The target is SACE_1553, a putative hydro-lyase from Saccharopolyspora erythraea. Its site combines a helical face carrying small hydrophobic residues and arginines with neighbouring strands and loops that mix hydrophobic and acidic residues.

Target sequence: MSPAAARAAFRAGLRVPTSGYSAGWTQANLIALPRDYAYDFLLFAQRNPKSCPVLDVTEPGETSASIFAGDLRTDLPAYRVYRDGELVEEVGDVTGLWRDDLVSFLVGCSFTFEAALLEAGVPVRHIETGGNVPMYRTNRDCRPAGRMSGPLVVSMRPVPASMVATAVRITSRYPAVHGAPVHIGEPADLGIGDIDSPDFGEPVEIRPGEIPVFWACGVTPQAAVMQSRPPFAIGHAPGHMAITDARDSEFLVP

Starting minibinder: RRYYGPDDLDPAVDAVVDGAIELLDMGADSDEYYYFRQAAAELLEALSFSRQEEAAERLEEYLR

Structure prediction before any mutation:
């Protein structure tokens, strides 16, 4: 299904996770903030490029972007709305909530490197089980910028010990979608006390012979919104991404 | 053997050291030498600081 066809289906009310839609086309995290906060967030993203690799930024009030020839208000399957840092609703359409001062950021998504991992034969457990990848707030702080601050959020994938180097080699070529892992091994080094209790997504089994591997996660901007408490923000709902007009291959670097 | 807690992190260091050696060997025979060296560096950097020292000592011994 082309990106335009998928966006049209979501605009028509299809509310499903976007994993597997428009294969080969890049999906993105969405965060939209009032213009008054846009510079703080852009600086935050610049200072935290593994967590917040910005793929595109709109002018205030614009509902399309150079890599998104749709309508950001209707063309994702589901949205989260934040007021003063609190999640207040999840909805399929934010047209009635949209403000003319919103600046939208499209941030890279790990779905792009997961396709490459699978192609190389690296198992991705959460895909095998049909759930969202487990994600954790860590004891590591992002570099703050203006009024924006928050913890580094990581995703975890158990990887067979013999394939850990392959997983790093493959993902390191995708810096625009989080790049190489930020941590391999002991969860407690990240302040994760119970690997079976993720803050987001669903836990996965770590089997004998597997190593937990942690990547920076595109949920980090929403965690920063919750901590920094801007008066208003709109994000994508977990797993319900913006399907862009960019190819996954555009983000592979030599 | 399963990965559990701090006493079980030897498997992670082993995986990283073995992987770094593999990447460096692949790079030695390849026009893509910089790519494999970069991947090996990123692999090592993903360990905690104290474990990076352990891994570096083991790699240095291999390269002797």
């Amino acid at each position: 299904m082309s990106p335009a066809a998928a966006r049209a289906a979501f605009r028509a009310g299809l509310r499903v996770p976007t994993s597997g839609y428009s294969a080969g086309w890049t999906q993105a995290n969405l965060i939209a903030l009032p213009r008054d906060y846009a510079y703080d967030f852009l600086l935050f993203a610049q200072r935290n490029p593994k967590s917040c690799p910005v793929l595109d930024v709109t002018e205030p009030g614009e509902t399309s972007a150079s890599i998104f020839a749709g309508d950001l208000r209707t063309d994702l399957p589901a949205y989260r709305v934040y007021r003063d840092g609190e999640l207040v609703e999840e909805v399929g359409d934010v047209t009635g909530l949209w403000r003319d001062d919103l600046v939208s950021f499209l941030v890279g998504c790990s779905f792009t490197f997961e396709a490459a991992l699978l192609e190389a034969g690296v198992p991705v457990r959460h895909i095998e089980t049909g759930g969202n990848v487990p994600m954790y707030r860590t004891n590591r702080d992002c570099r703050p910028a203006g009024r924006m601050s928050g913890p580094l959020v990581v995703s975890m994938r158990p990887v067979p010990a013999s394939m850990v180097a392959t997983a790093v080699r493959i993902t390191s070529r995708y810096p625009a979608v989080h790049g190489a892992p930020v941590h391999i091994g002991e969860p407690a080094d990240l302040g994760i006390g119970d690997i079976d209790s993720p803050d987001f997504g669903e836990p996965v089994e770590i089997r004998p012979g597997e190593i937990p591997v942690f990547w920076a996660c595109g949920v980090t901007p929403q965690a920063a919104v919750m901590q920094s408490r801007p008066p208003f923000a709109i994000g994508h709902a977990p797993g319900h991404m913006a399907i862009t007009d960019a190819r996954d291959s555009e983000f592979l670097v030599p | 053997r399963r990965y559990y807690g701090p006493d079980d992190l030897d498997p992670a260091v082993d995986a990283v050291v073995d992987g770094a050696i593999e990447l460096l060997d692949m790079g030695a025979d390849s026009d893509e030498y910089y790519y494999f060296r970069q991947a090996a560096a990123e692999l090592l950097e993903a360990l905690s600081f104290s474990r990076q020292e352990e891994a570096a000592e083991r790699l240095e011994e291999y390269l002797r």

The binder has 64 residues, so every residue numbered above 64 belongs to the target. Each design is built from, and compared with, the best one so far, called the reference. All structures and binding changes are computational predictions, not measurements.

## Design 1

Problem: What does Leu43→Val do in the binder's second helix?

Solution: It is expected to reduce affinity. Valine still meets Ala165 and Val168, but the binder shifts and Val16 leaves Ile184. Leucine's longer reach may set a better spacing.

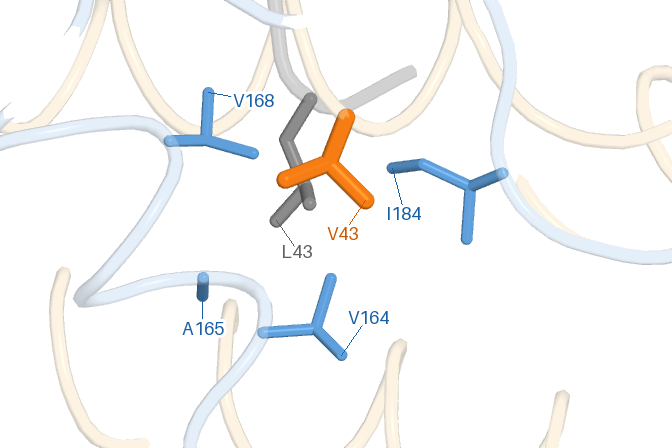
Leu43→Val, with the old side chain gray, the new one orange, and target Val164, Ala165, Val168 and Ile184 blue. These views use one predicted model apiece and draw its polar contacts as dashes; some don't hold up in repeat predictions, and the text doesn't count them.

## Design 2

Problem: How does Tyr3→Gln fare in the binder's opening loop?

Solution: Predicted affinity hardly changes, so the reference stays. Tyrosine lies against Gly185, Glu186, Pro187 and Pro212, whereas glutamine finds no lasting partner. The contacts do not explain why this loss is tolerated.

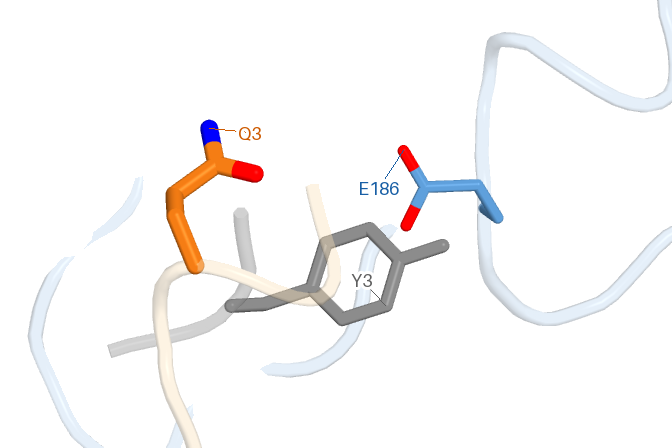
Tyr3→Gln near target Glu186, with the old binder overlaid on the new pose.

## Design 3

Problem: What follows from Glu42→Ser in the second helix?

Solution: Affinity is expected to stay similar, and the substitution is dropped. Glutamate rests on Ala180, while serine only grazes it and Val168. New contacts from Tyr3 and Tyr4 may compensate.

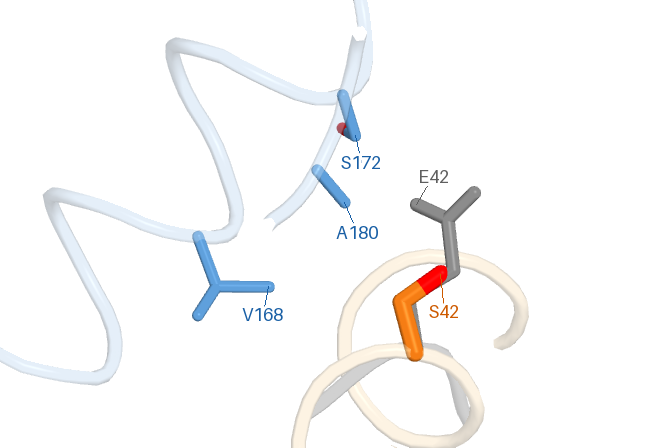
Glu42→Ser with target Val168, Ser172 and Ala180.

## Design 4

Problem: What happens with Gly19→Arg in the first helix?

Solution: This is expected to reduce affinity sharply. Glycine just brushes Ala165, and arginine gains no stable contact. The binder shifts, losing first-helix contacts with Val164, Ile184 and Arg169, which suggests there is little room here.

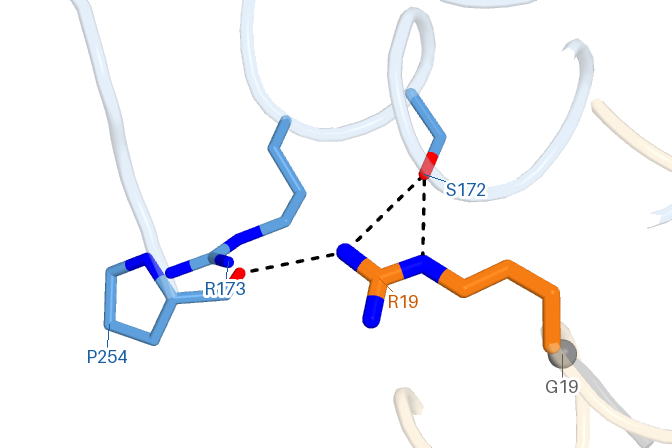
Gly19→Arg with target Ser172, Arg173 and Pro254, the old binder overlaid on the new pose.

## Design 5

Problem: What do Tyr4→Phe in the opening loop and Tyr35→Arg in the second helix do together?

Solution: The pair is expected to enhance affinity and becomes the reference. Tyr4 has no steady partner, but Phe4 settles against Gly185, Glu186 and Pro212. Where Tyr35 lies on Arg169 and Arg173, Arg35 hydrogen-bonds to the backbones of Ser172 and Pro254, and touches Arg173 despite their like charges. Neither substitution can be credited alone.

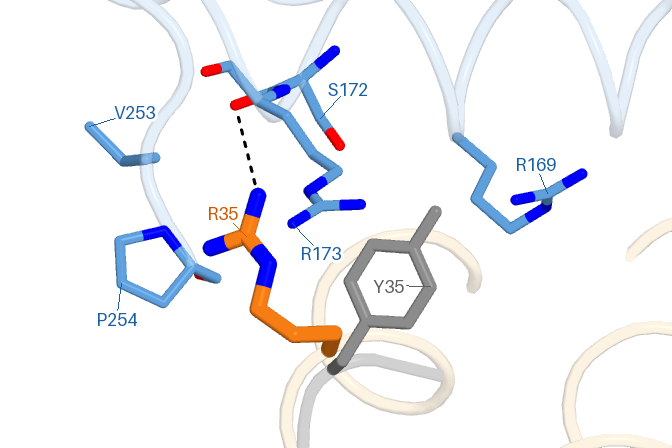
Tyr35→Arg with target Arg169, Ser172, Arg173 and Pro254.

## Design 6

Problem: What if Tyr3→Phe accompanies the reversal Arg35→Tyr?

Solution: Together they are expected to reduce affinity greatly. Tyr3 touches only Ile206 in this reference, and Phe3 adds Pro187, Ile195 and Pro212. However, Tyr35 meets Pro254 without arginine's hydrogen bonds, and a shift separates Ala12 and Val16 from Ile184. These losses may outweigh the added packing.

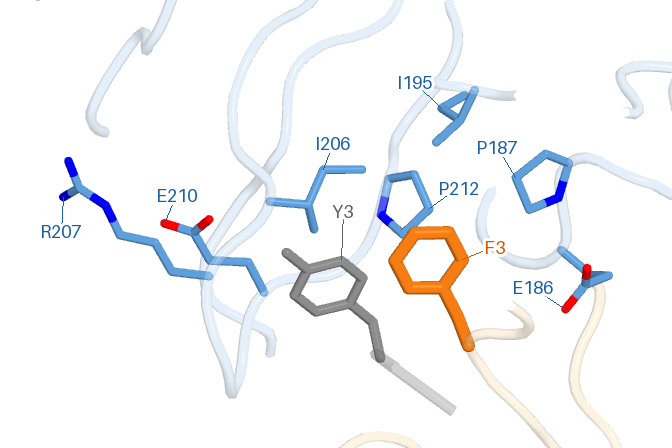
Tyr3→Phe with target Pro187, Ile195, Ile206 and Pro212.

## Design 7

Problem: How does Glu32→Leu in a binder loop affect binding?

Solution: Little change is predicted, and the reference stands. Neither side chain engages the target consistently, so removing the charge probably matters little.

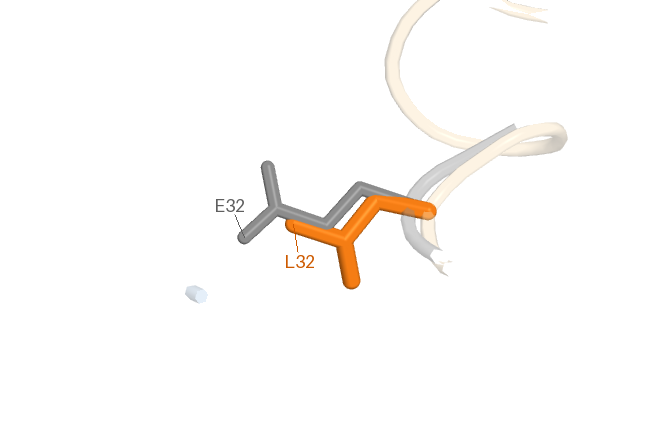
Glu32→Leu, with no target residue close enough to show.

## Design 8

Problem: What does Ala39→Leu do in the second helix?

Solution: It is expected to reduce affinity substantially. Alanine sits against Arg169, whereas leucine only skims Val168, Arg169 and Ser172, and Glu42 loses Ala180. A methyl group seems to fit where a larger, branched chain cannot.

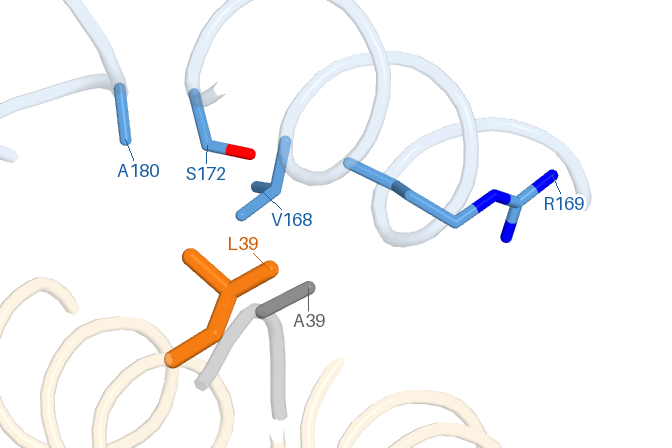
Ala39→Leu with target Val168, Arg169, Ser172 and Ala180.

## Design 9

Problem: How does Gly19→Val fare in the first helix?

Solution: Valine is expected to reduce affinity. It turns glycine's faint touch on Ala165 into packing with Ala165 and Val168, and Glu22 gains a salt bridge to Arg169. Yet the binder moves, and Ala12, Ala15 and Leu23 each lose a contact. Added bulk here apparently displaces the helix.

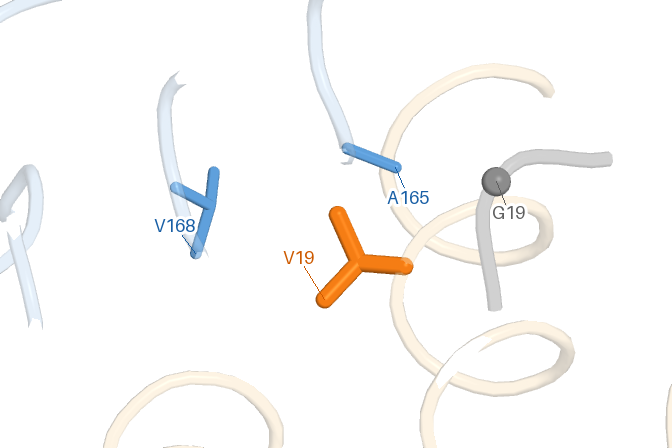
Gly19→Val with target Ala165 and Val168.

## Design 10

Problem: What comes of pairing Phe36→Trp with Glu42→Val in the second helix?

Solution: Modelled affinity is about the same, and neither is kept. Either ring at position 36 lies on Arg169, while Val42 loosens the Ala180 contact and brushes Pro181. Ala12 and Val16 leave Ile184, perhaps offset by Val16 reaching Ala161 and Val164.

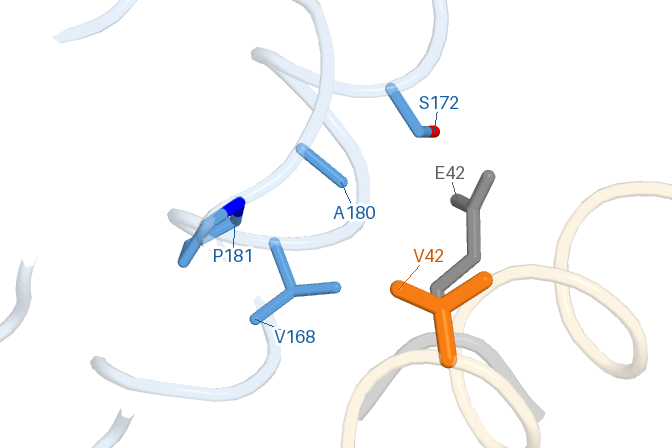
Glu42→Val with target Val168, Ser172, Ala180 and Pro181.

## Design 11

Problem: What about Val16→Ala in the first helix with Arg35→Trp in the second?

Solution: Affinity is expected to hold level, leaving the reference unchanged. Alanine retains little of valine's contact with Ile184. Tryptophan loses the Ser172 hydrogen bond but keeps one to Pro254's backbone and covers Val253. This, with a new salt bridge from Glu32 to Arg173, may balance the losses.

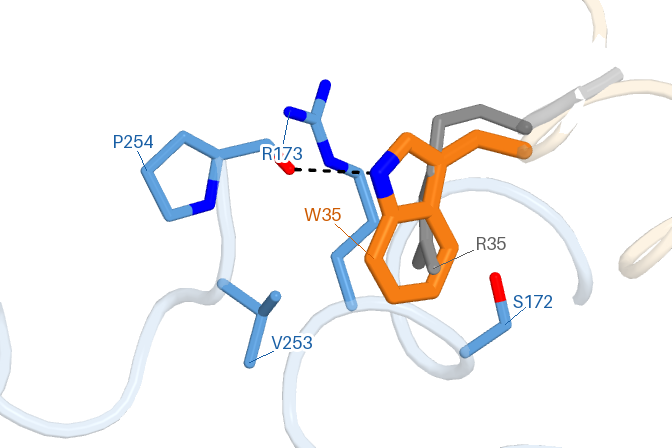
Arg35→Trp with target Ser172, Arg173, Val253 and Pro254.

## Design 12

Problem: How do Leu23→Trp in the first helix and Leu43→Met in the second combine?

Solution: They are expected to reduce affinity markedly. Position 23 still meets Ala165 and Arg169, and position 43 still meets Ala165 and Val168. However, Arg35 loses its Pro254 hydrogen bond and Ala39 leaves Arg169. The new shapes may disturb their neighbours, though neither can be blamed alone.

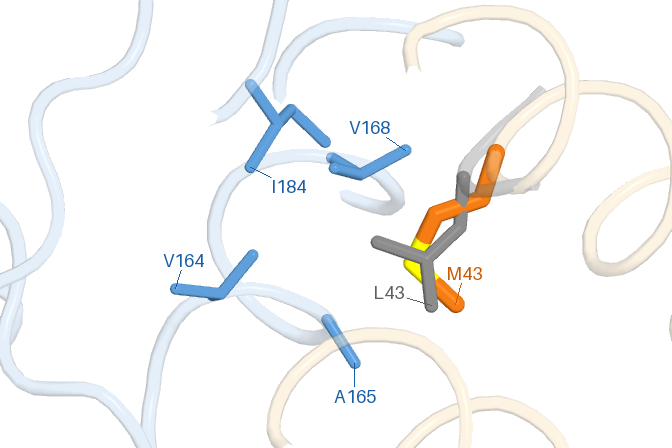
Leu43→Met with target Val164, Ala165, Val168 and Ile184.

## Design 13

Problem: What does Tyr3→Phe do by itself?

Solution: It is expected to enhance affinity and joins the reference. Phenylalanine keeps Ile206, adds Pro187 and Ile195, and hydrogen-bonds through its backbone to Glu186. Losing the hydroxyl probably suits this hydrophobic patch. In hindsight, Design 6 likely suffers from Arg35→Tyr, alone or in combination.

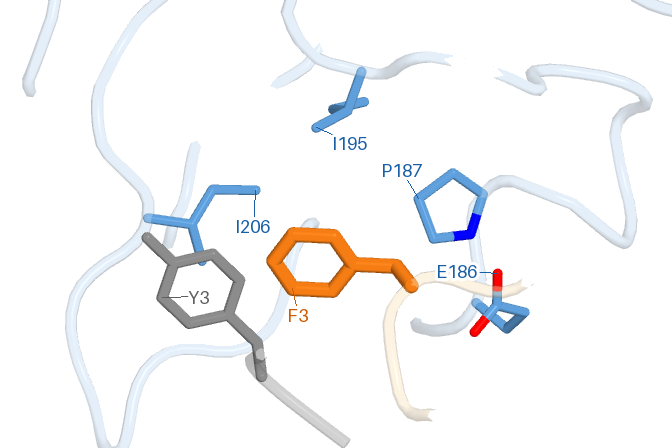
Tyr3→Phe with target Glu186, Pro187, Ile195 and Ile206, the old binder overlaid on the new pose.

## Design 14

Problem: What follows from Ala15→Ser in the first helix?

Solution: Serine is expected to reduce affinity steeply. It keeps alanine's contact with Ala161 and hydrogen-bonds to that residue's backbone. But the binder shifts, breaking Arg2's salt bridge with Asp189 and Phe4's backbone bond to Glu186. Accommodating the hydroxyl may pull the opening loop out of place.

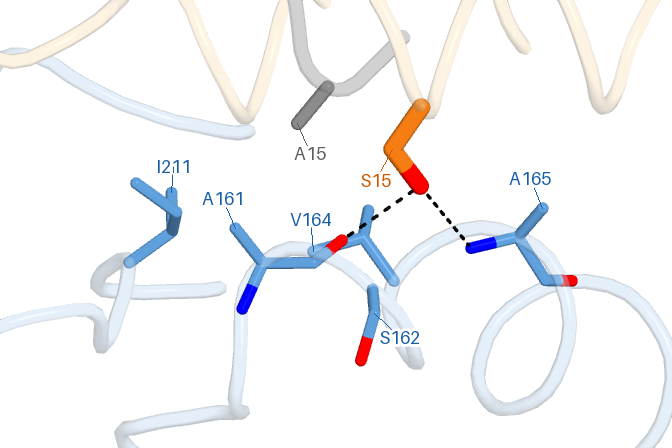
Ala15→Ser with target Ala161, Ser162, Val164, Ala165 and Ile211.

## Design 15

Problem: How does Leu9→Met fare in the opening loop?

Solution: No appreciable change in affinity is expected, so leucine stays. Both side chains are hydrophobic, and neither holds a target contact.

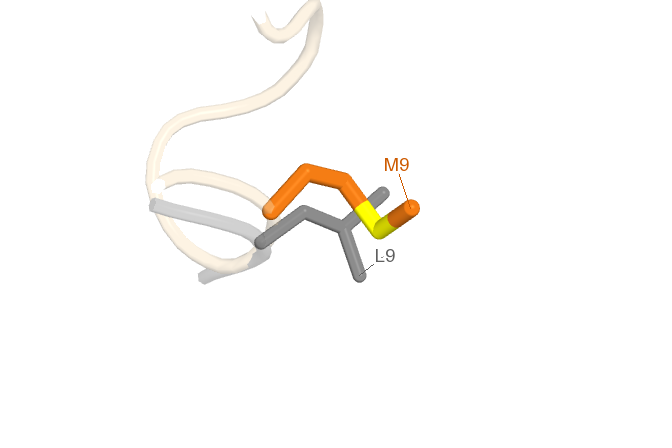
Leu9→Met, with no target residue near enough to draw.

## Design 16

Problem: What does Ala39→Leu do with Phe3 now in place?

Solution: Again it is expected to reduce affinity sharply. Alanine's packing against Arg169 gives way to glancing contacts with Val168 and Ser172, and Arg35 no longer rests on Pro254. The repeat strengthens the case for a small residue here.

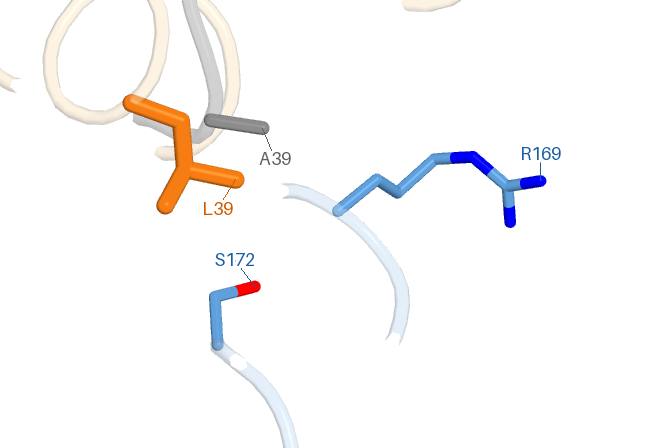
Ala39→Leu with target Arg169 and Ser172.

## Design 17

Problem: What happens when Ala15→Ser and Ala39→Leu come together?

Solution: The combination is expected to reduce affinity greatly, as each does alone. Ser15 trades packing on Ala161 for Val164 while bonding to Ala161's backbone, and Leu39 leaves Arg169, scarcely reaching Ser172. The shifted binder loses Arg2's salt bridge and Phe3's backbone bond, so neither substitution appears to relieve the other.

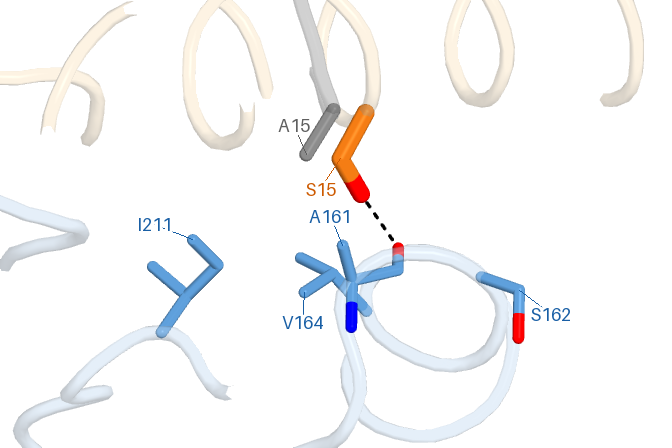
Ala15→Ser with target Ala161, Ser162, Val164 and Ile211.

## What the target wants

Design 13 is the best overall, carrying Tyr3→Phe, Tyr4→Phe and Tyr35→Arg. Its interface is predicted with confidence, and these substitutions together are expected to enhance affinity over the start.

Final sequence: RRFFGPDDLDPAVDAVVDGAIELLDMGADSDEYYRFRQAAAELLEALSFSRQEEAAERLEEYLR

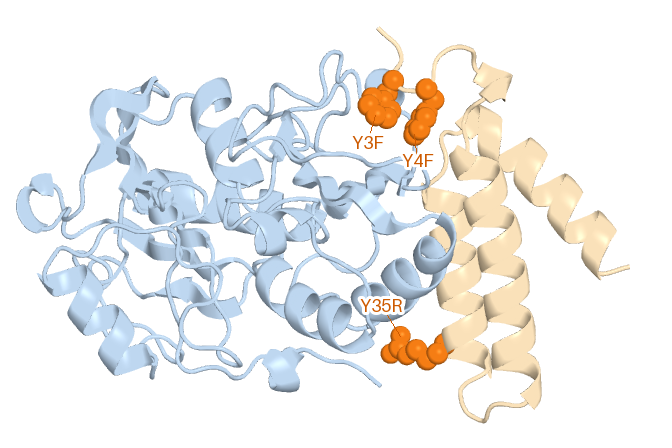
The final complex, with the target pale blue, the binder pale orange and the substituted side chains as orange spheres.

The predictions favor an opening loop with phenylalanine at position 3 against Pro187, Ile195 and Ile206, backbone hydrogen bonds to Glu186, and Arg2 paired with Asp189. Phe4 and Arg35 are favored as a pair. Position 35 seems to want a side chain that hydrogen-bonds to Pro254's backbone, as arginine and tryptophan do here and tyrosine does not.

Against the target's helical face, the predictions favor small residues at Ala15, Gly19 and Ala39, with Leu23 and Leu43 supplying hydrophobic packing around Ala165. Positions 9, 32 and 42 tolerate the substitutions tried. The changes to avoid are added bulk at 19 or 39, serine at 15, valine at 43, and Trp23 combined with Met43. A new local contact tends to be a poor trade when it displaces the rest of the interface.